The starting design is a nanobody directed at an (S)-ureidoglycine aminohydrolase cupin domain-containing protein. It lies across several of the target's strands and their neighbouring loops, making contact chiefly through CDR3. All structures and binding effects described here are computed predictions, and experiments might show otherwise.

Target sequence: MTPIVKRLTADTEFSPQTPVAQPLGDVISQTRVAISQVLEDPRVSLGLWECTPGTWRRQVLQAEYSYFISGKGQFTPDEGEPIHFQGGDAVYFAPGTTGVWNIEETVTKHYFIVG

Starting nanobody: QVQLVESGGGLVQPGGSLRLSCVASGFSISSSGSLSVGWFRQAPGKEREGLSLIRNYYGGATSYSDSVKGRFTISRDNAKNTVYLQMNSLKPEDTAVYYCVAKDNIGMNLFVYWGQGTQVTVSS

Structure prediction before any mutation:
């Protein structure tokens, strides 16, 4: 079977906004995704993610590579040093990572998840 | 409990047609905006091959692999919580176990559910 090469675009319909599951403050971040699904591989997901300002706890179940297009904030893992990010930064999360997002300005990022 | 149950497989001659059904239970195929449902197959001695996908995003867009494009059509009936694969112009190479697969990105975590599969055999 021929390898698939696919242009990724996130200019199509986003999912409905969903509040984060474990907010830690009064400002509740809202998230949504625009998935650029690769048909032939159910092990992966990739696309565009948007998150509005707020502080919230996240559990990362699968390996994730994220490239931040815009926005800024930090991720403070439960073990390890805080990671500050802004547009142009890339971050890798190992499977099982837990920690706290602090989103200071609305974030848009491309993500790639392998599980 | 989340389940996907395929049916509609069987023996068919080359050039024939079959319609596979995938009934979902324990979740609604229309309720999650990040959900997609599709069909994979696995022939003996080969890796699983993705065939077609129907999404709750991108306006409900469908996708097809080159090996089945033009011959297979994916569709759904949300009221019956069912996804279909209409398979036309079947060839011996289409002989495989066909699986229904649901995929969802909940909280940016990937969840994948597989059916048990249904056998399709194309031979004269």

Residues are numbered sequentially along each chain, without an antibody numbering scheme. In CDR3, binder M108 rests against target W49, Y111 and I113, while binder K103, N109 and L110 form hydrogen bonds along target D41–V44 and Q59–Q62. CDR2 meets target I35, Q37 and L39, and the binder's framework residues F40 and W114 lean on target P42.

After M108D, the predicted interface is far less stable than the starting one. Methionine lays a flexible, nonpolar chain against target W49, Y111 and I113, whereas the aspartate variant has no reliable placement on the target. A short, charged group is probably a poor partner for these hydrophobic side chains.

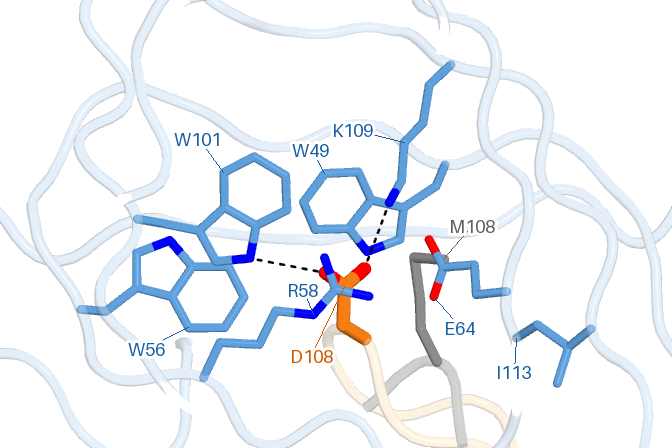
M108D near target W49, R58 and I113, with the old side chain gray, the new one orange and target residues blue. Each close-up shows one of several predicted models, with close polar atoms joined by dashes; only those that persist from model to model count as bonds in the text.

For N105V, the computed verdict is a gain, and the substitution is carried forward. Asparagine touches target I35 and hydrogen-bonds to target S45. Valine gives up the bond but keeps the I35 contact, and binder M108 adds packing against target R58. Nonpolar contact with this strand may be worth more than a hydrogen bond that must compete with water.

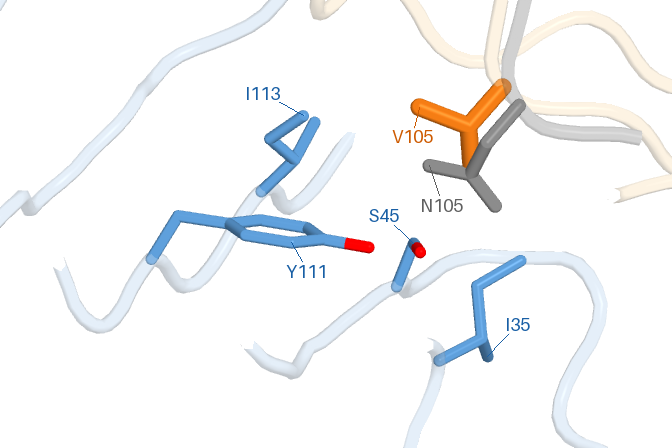
N105V beside target I35 and S45.

With M108E in place, predicted binding falls far below that of the best design so far. Methionine now contacts target W49, R58, K109, Y111 and I113, and no dependable arrangement emerges with glutamate. Since glutamate roughly matches methionine's reach, its charge is the likelier problem.

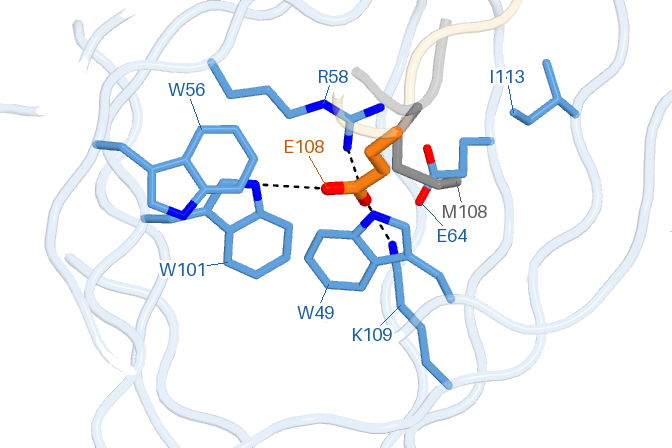
M108E among target W49, R58, E64 and K109.

The G107D variant is predicted to bind more strongly than the best design so far, which becomes N105V+G107D. Glycine only grazes target R58. Aspartate hydrogen-bonds to the backbone of target A21 and lies against target W56, plausibly fastening CDR3 to an additional loop of the target.

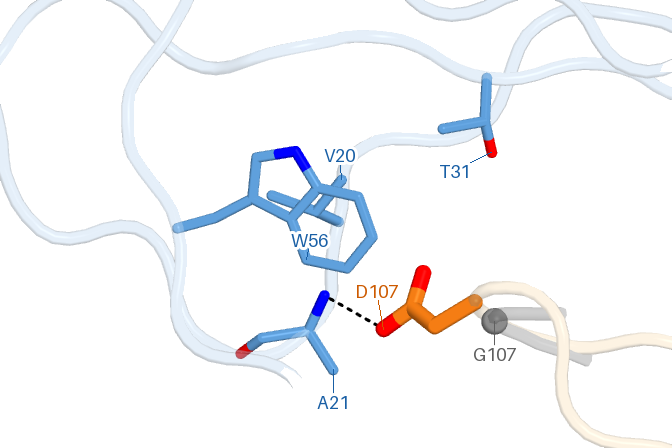
G107D beside target V20, A21 and W56.

The modelled interface after G33D is much less stable than that of the best design so far. In CDR1, glycine skims target S15 and P16, while aspartate presses against P16. Proline offers a carboxylate no hydrogen-bond donor, and the loop may also need glycine's freedom to bend.

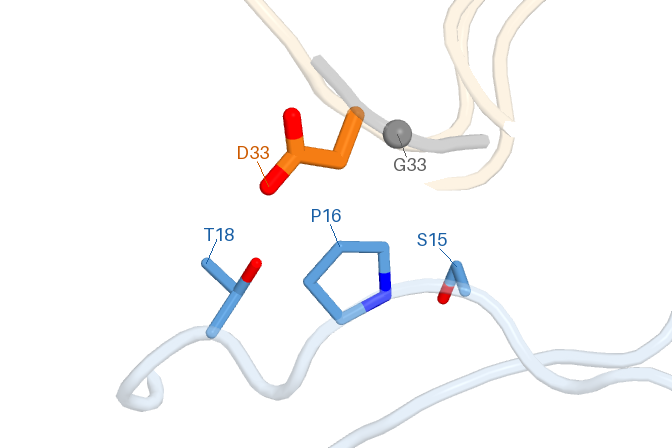
G33D next to target S15 and P16.

For M108D, now made on N105V+G107D, the predicted result is a large loss. Aspartate forms salt bridges with target R58 and K109, but abandons target Y111 and I113 and sits near the negative charge of target E64. The nanobody shifts, and its K103 and L110 lose packing along target P42–V44. The ion pairs apparently cannot repay these costs.

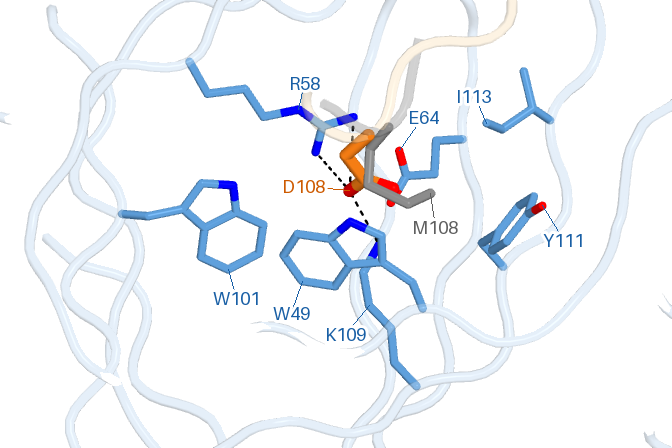
M108D among target R58, E64, K109 and Y111.

With Y58I, expected binding stays about level with the best design so far, and tyrosine is retained. This CDR2 tyrosine contacts target T12 and E13 and hydrogen-bonds to the E13 backbone. Isoleucine keeps only the packing on E13, suggesting that tyrosine's extra interactions bring little net benefit.

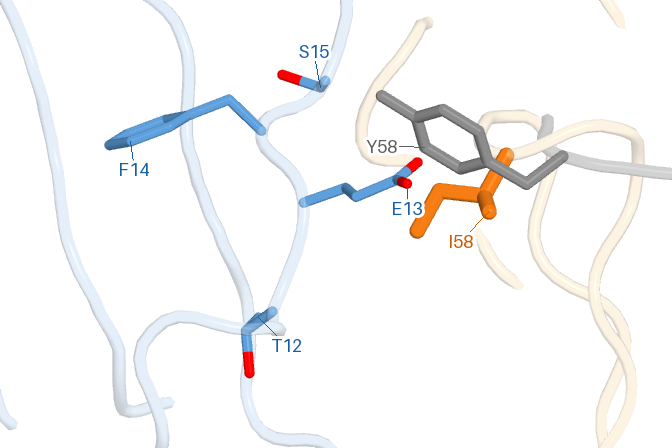
Y58I alongside target T12, E13 and F14.

In the prediction, the M108H variant seems to bind less strongly than the best design so far. Histidine preserves methionine's packing partners and the backbone hydrogen bond to target R58, and even adds a bond to target K109. The contacts alone do not explain the loss, though a rigid, polar ring may fit less comfortably than a pliable thioether.

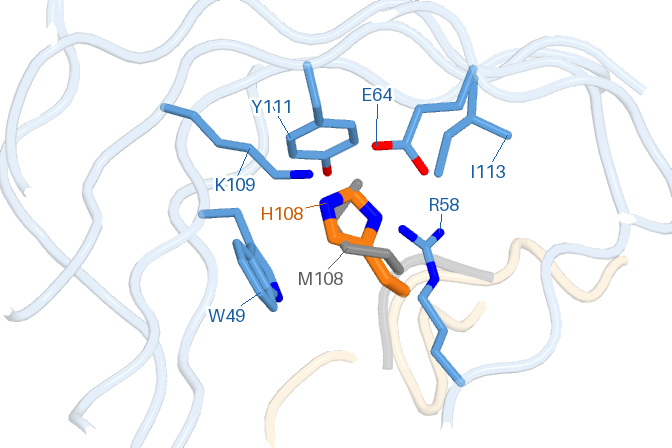
M108H among target W49, K109, Y111 and I113.

After R55H, the computed interface is about as stable as before, and the best design so far is unchanged. Arginine in CDR2 makes only glancing contact with target Q37. Histidine settles against that residue, but the closer contact appears to add little.

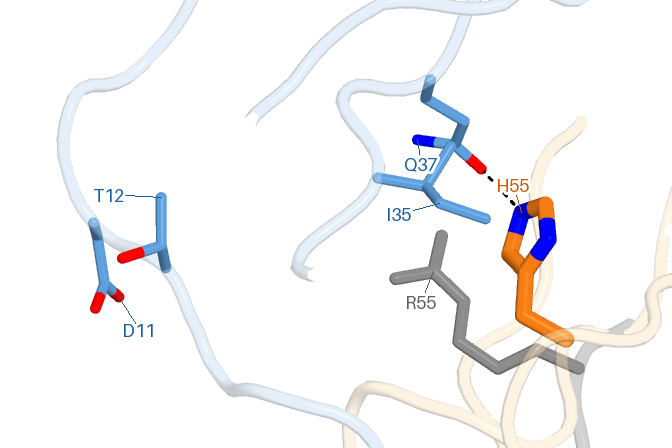
R55H near target D11, I35 and Q37.

D107R registers as a heavy predicted loss against the best design so far. It removes the aspartate that engages the backbone of target A21 and the side chain of target W56, leaving the nanobody's position uncertain. Arginine is much longer, and its side chain donates hydrogen bonds where aspartate accepts them, so it probably cannot fill the same role.

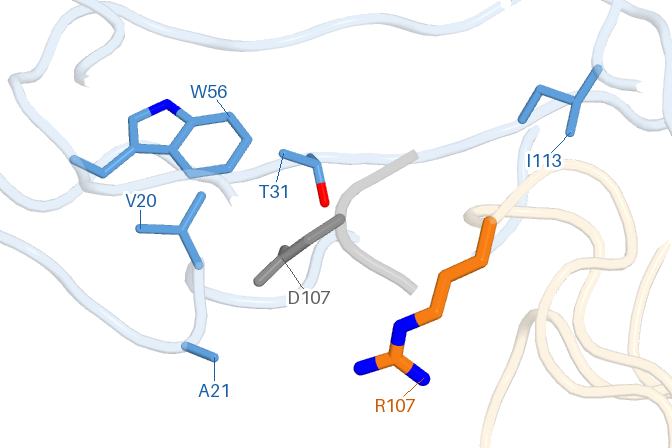
D107R, overlaid on the earlier design's pose, near target A21 and W56.

With M108Y in place, modelled binding drops far below that of the best design so far. Methionine fits among target W49, Y111 and I113, but the tyrosine variant finds no convincing fit. A broad, stiff ring may be too much for this pocket, implying that shape matters as well as polarity.

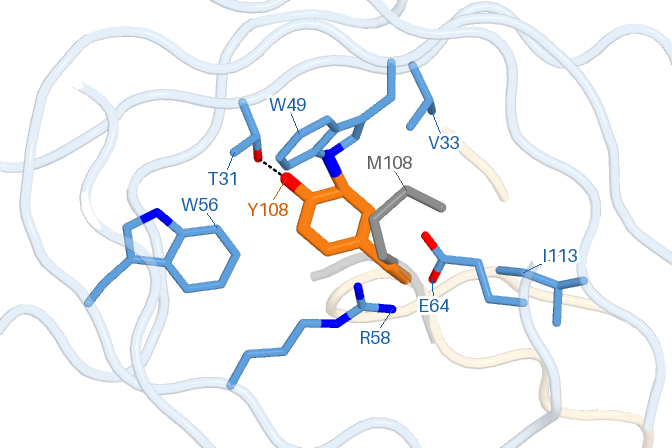
M108Y among target V33, W49, W56 and I113.

The V101D variant is expected to bind far more weakly than the best design so far. Valine, at the base of CDR3, only brushes target P42, and the aspartate variant cannot be placed with confidence. So light a contact hardly accounts for the result; the charge may instead disturb the nanobody's own support for the loop.

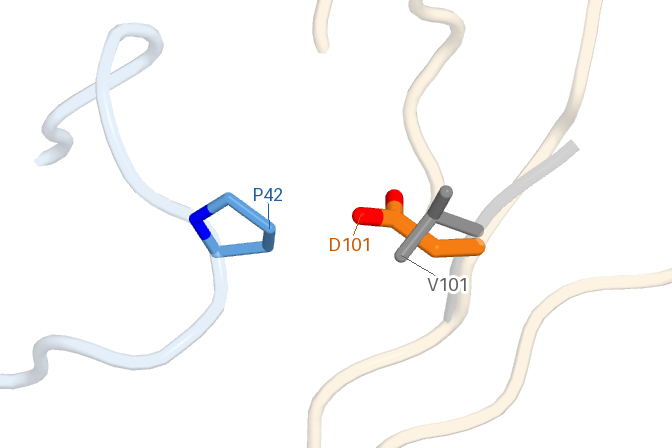
V101D, superimposed on the earlier design's pose, beside target P42.

S36N leaves the predicted interface much less stable than that of the best design so far. The binder's CDR1 serine scarcely reaches target Q37, and with asparagine the complex is poorly defined. The contacts give no clear cause, although there may be room only for a small side chain.

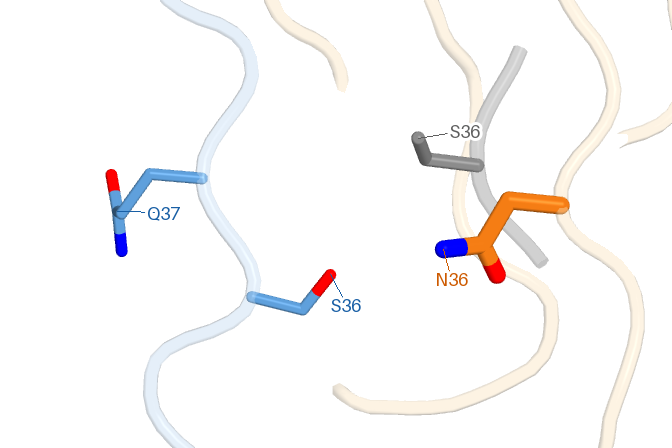
Binder S36N opposite the target's own S36 and Q37.

For Y57G, the computed verdict is neutral, and the best design so far keeps its tyrosine. The ring lightly touches target P16, while glycine has no lasting contact. Meanwhile, binder R55 gains a hydrogen bond to the backbone of target I35, and binder Y58 meets target F14 and S15. CDR2 seems able to redistribute its contacts.

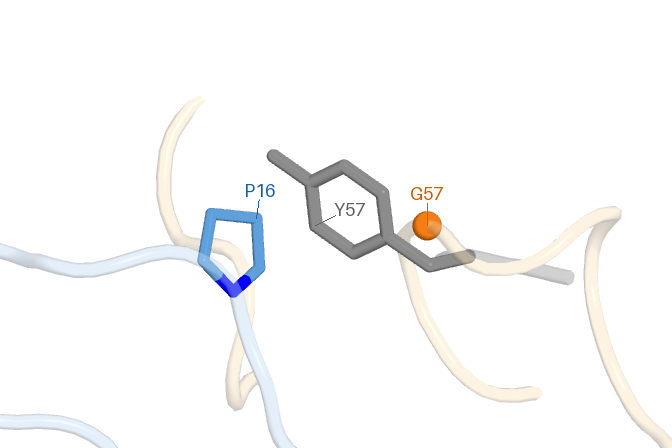
Y57G near target P16.

With D107M, predicted binding falls steeply from the best design so far. Methionine cannot readily reproduce aspartate's hydrogen bond to target A21, and the variant yields no trustworthy arrangement. Although it could in principle pack on target W56, this result and that of arginine suggest a site suited to a short hydrogen-bond acceptor.

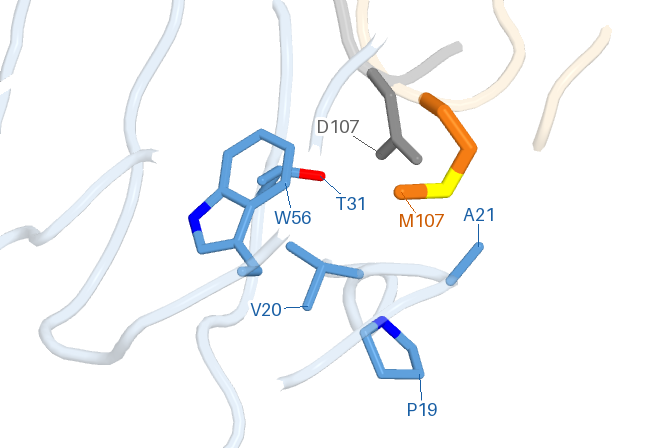
D107M beside target V20, A21 and W56.

The Y58G variant is modelled as binding more strongly than the best design so far, and the substitution joins N105V+G107D. Glycine surrenders tyrosine's packing and hydrogen bond at target T12 and E13, keeping only a faint touch on E13. However, binder Y57 now lies against target E13, and binder S63 against target Q37. Removing the side chain may let its neighbours settle in a way that neither tyrosine nor the still bulky isoleucine allows.

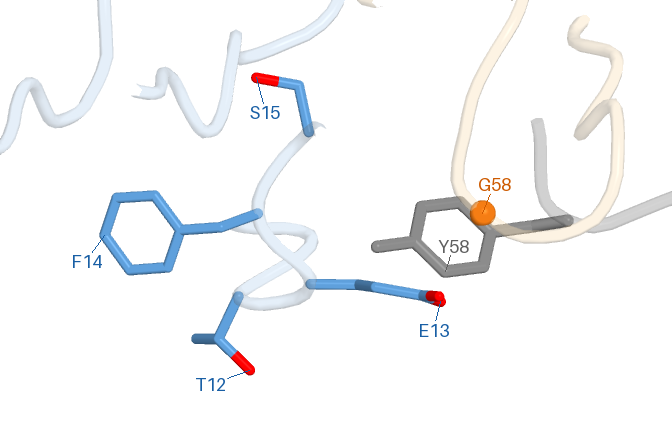
Y58G alongside target T12, E13, F14 and S15.

After R55S, the predicted interface is about as stable as that of N105V+G107D+Y58G, so arginine stays. In this setting arginine forms a salt bridge with target D11, which serine exchanges for a hydrogen bond to target Q37. Binder Y57 moves its packing from target E13 to I35, while binder F40 and S63 lose contact with target L39 and Q37, respectively. As with histidine, different contacts appear to serve about equally well.

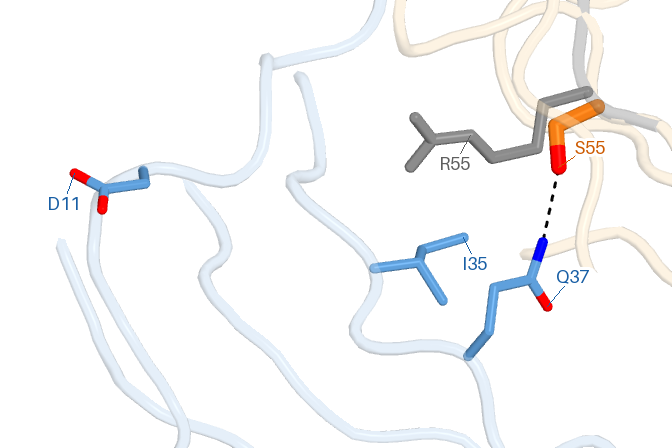
R55S near target D11, I35 and Q37.

For M108D on N105V+G107D+Y58G, the computed verdict is a large loss. Aspartate again pairs with target R58 and K109 and here also hydrogen-bonds to target W101, but it loses target Y111 and I113 and lies close to the acidic target E64. Elsewhere, contacts are both gained and lost: binder K103, for example, acquires a hydrogen bond to target S45 but leaves target P42. Added polar interactions again seem a poor exchange for a well-filled pocket.

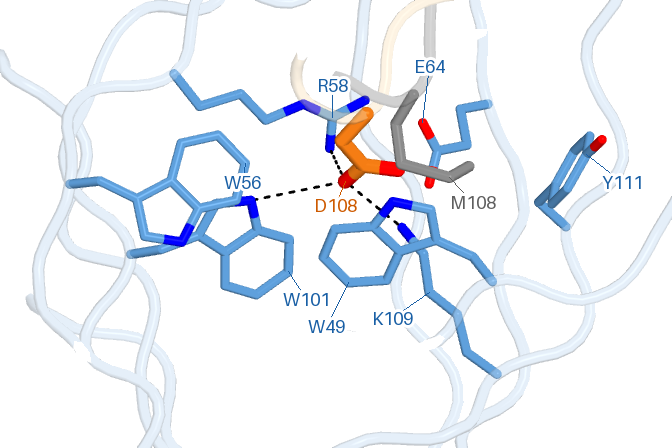
M108D among target R58, E64, W101 and K109.

The best design overall is N105V+G107D+Y58G. It is predicted to bind far better than the starting nanobody, with moderate confidence in the modelled interface.

Final sequence: QVQLVESGGGLVQPGGSLRLSCVASGFSISSSGSLSVGWFRQAPGKEREGLSLIRNYGGGATSYSDSVKGRFTISRDNAKNTVYLQMNSLKPEDTAVYYCVAKDVIDMNLFVYWGQGTQVTVSS

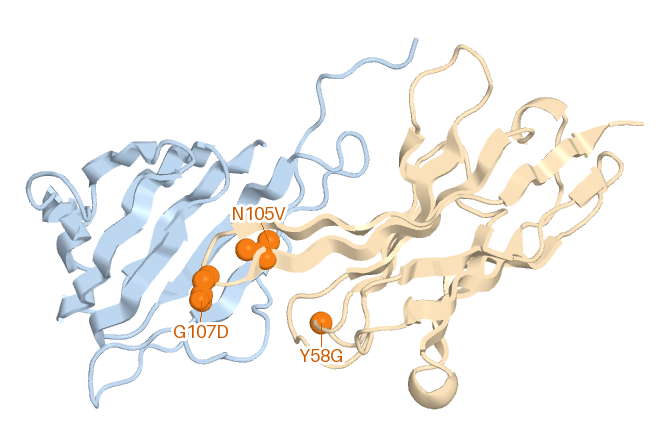
The whole final complex, with the target pale blue, the binder pale orange and the side chains that differ from the start as orange spheres.

Against this target, the predictions favor an interface carried by CDR3. At binder position 108, they prefer flexible, nonpolar methionine against target W49, Y111 and I113 over the acids and rings tried. They favor a small hydrophobic residue at binder 105, against target I35, and a short acceptor, aspartate, at binder 107, facing the backbone of target A21. Binder K103 and N109–V112, with framework F40 and W114, supply further contacts around target P42 and L61, although no variant tests them.

The binder's CDR2 is more tolerant: position 55 accepts arginine, histidine or serine, and position 58 does best as glycine. Y57 is dispensable while Y58 is present, but their joint removal is untested. The predictions argue against long side chains at binder 107, and against acidic replacements for binder G33 and V101 or asparagine for binder S36, even though these three residues hardly touch the target.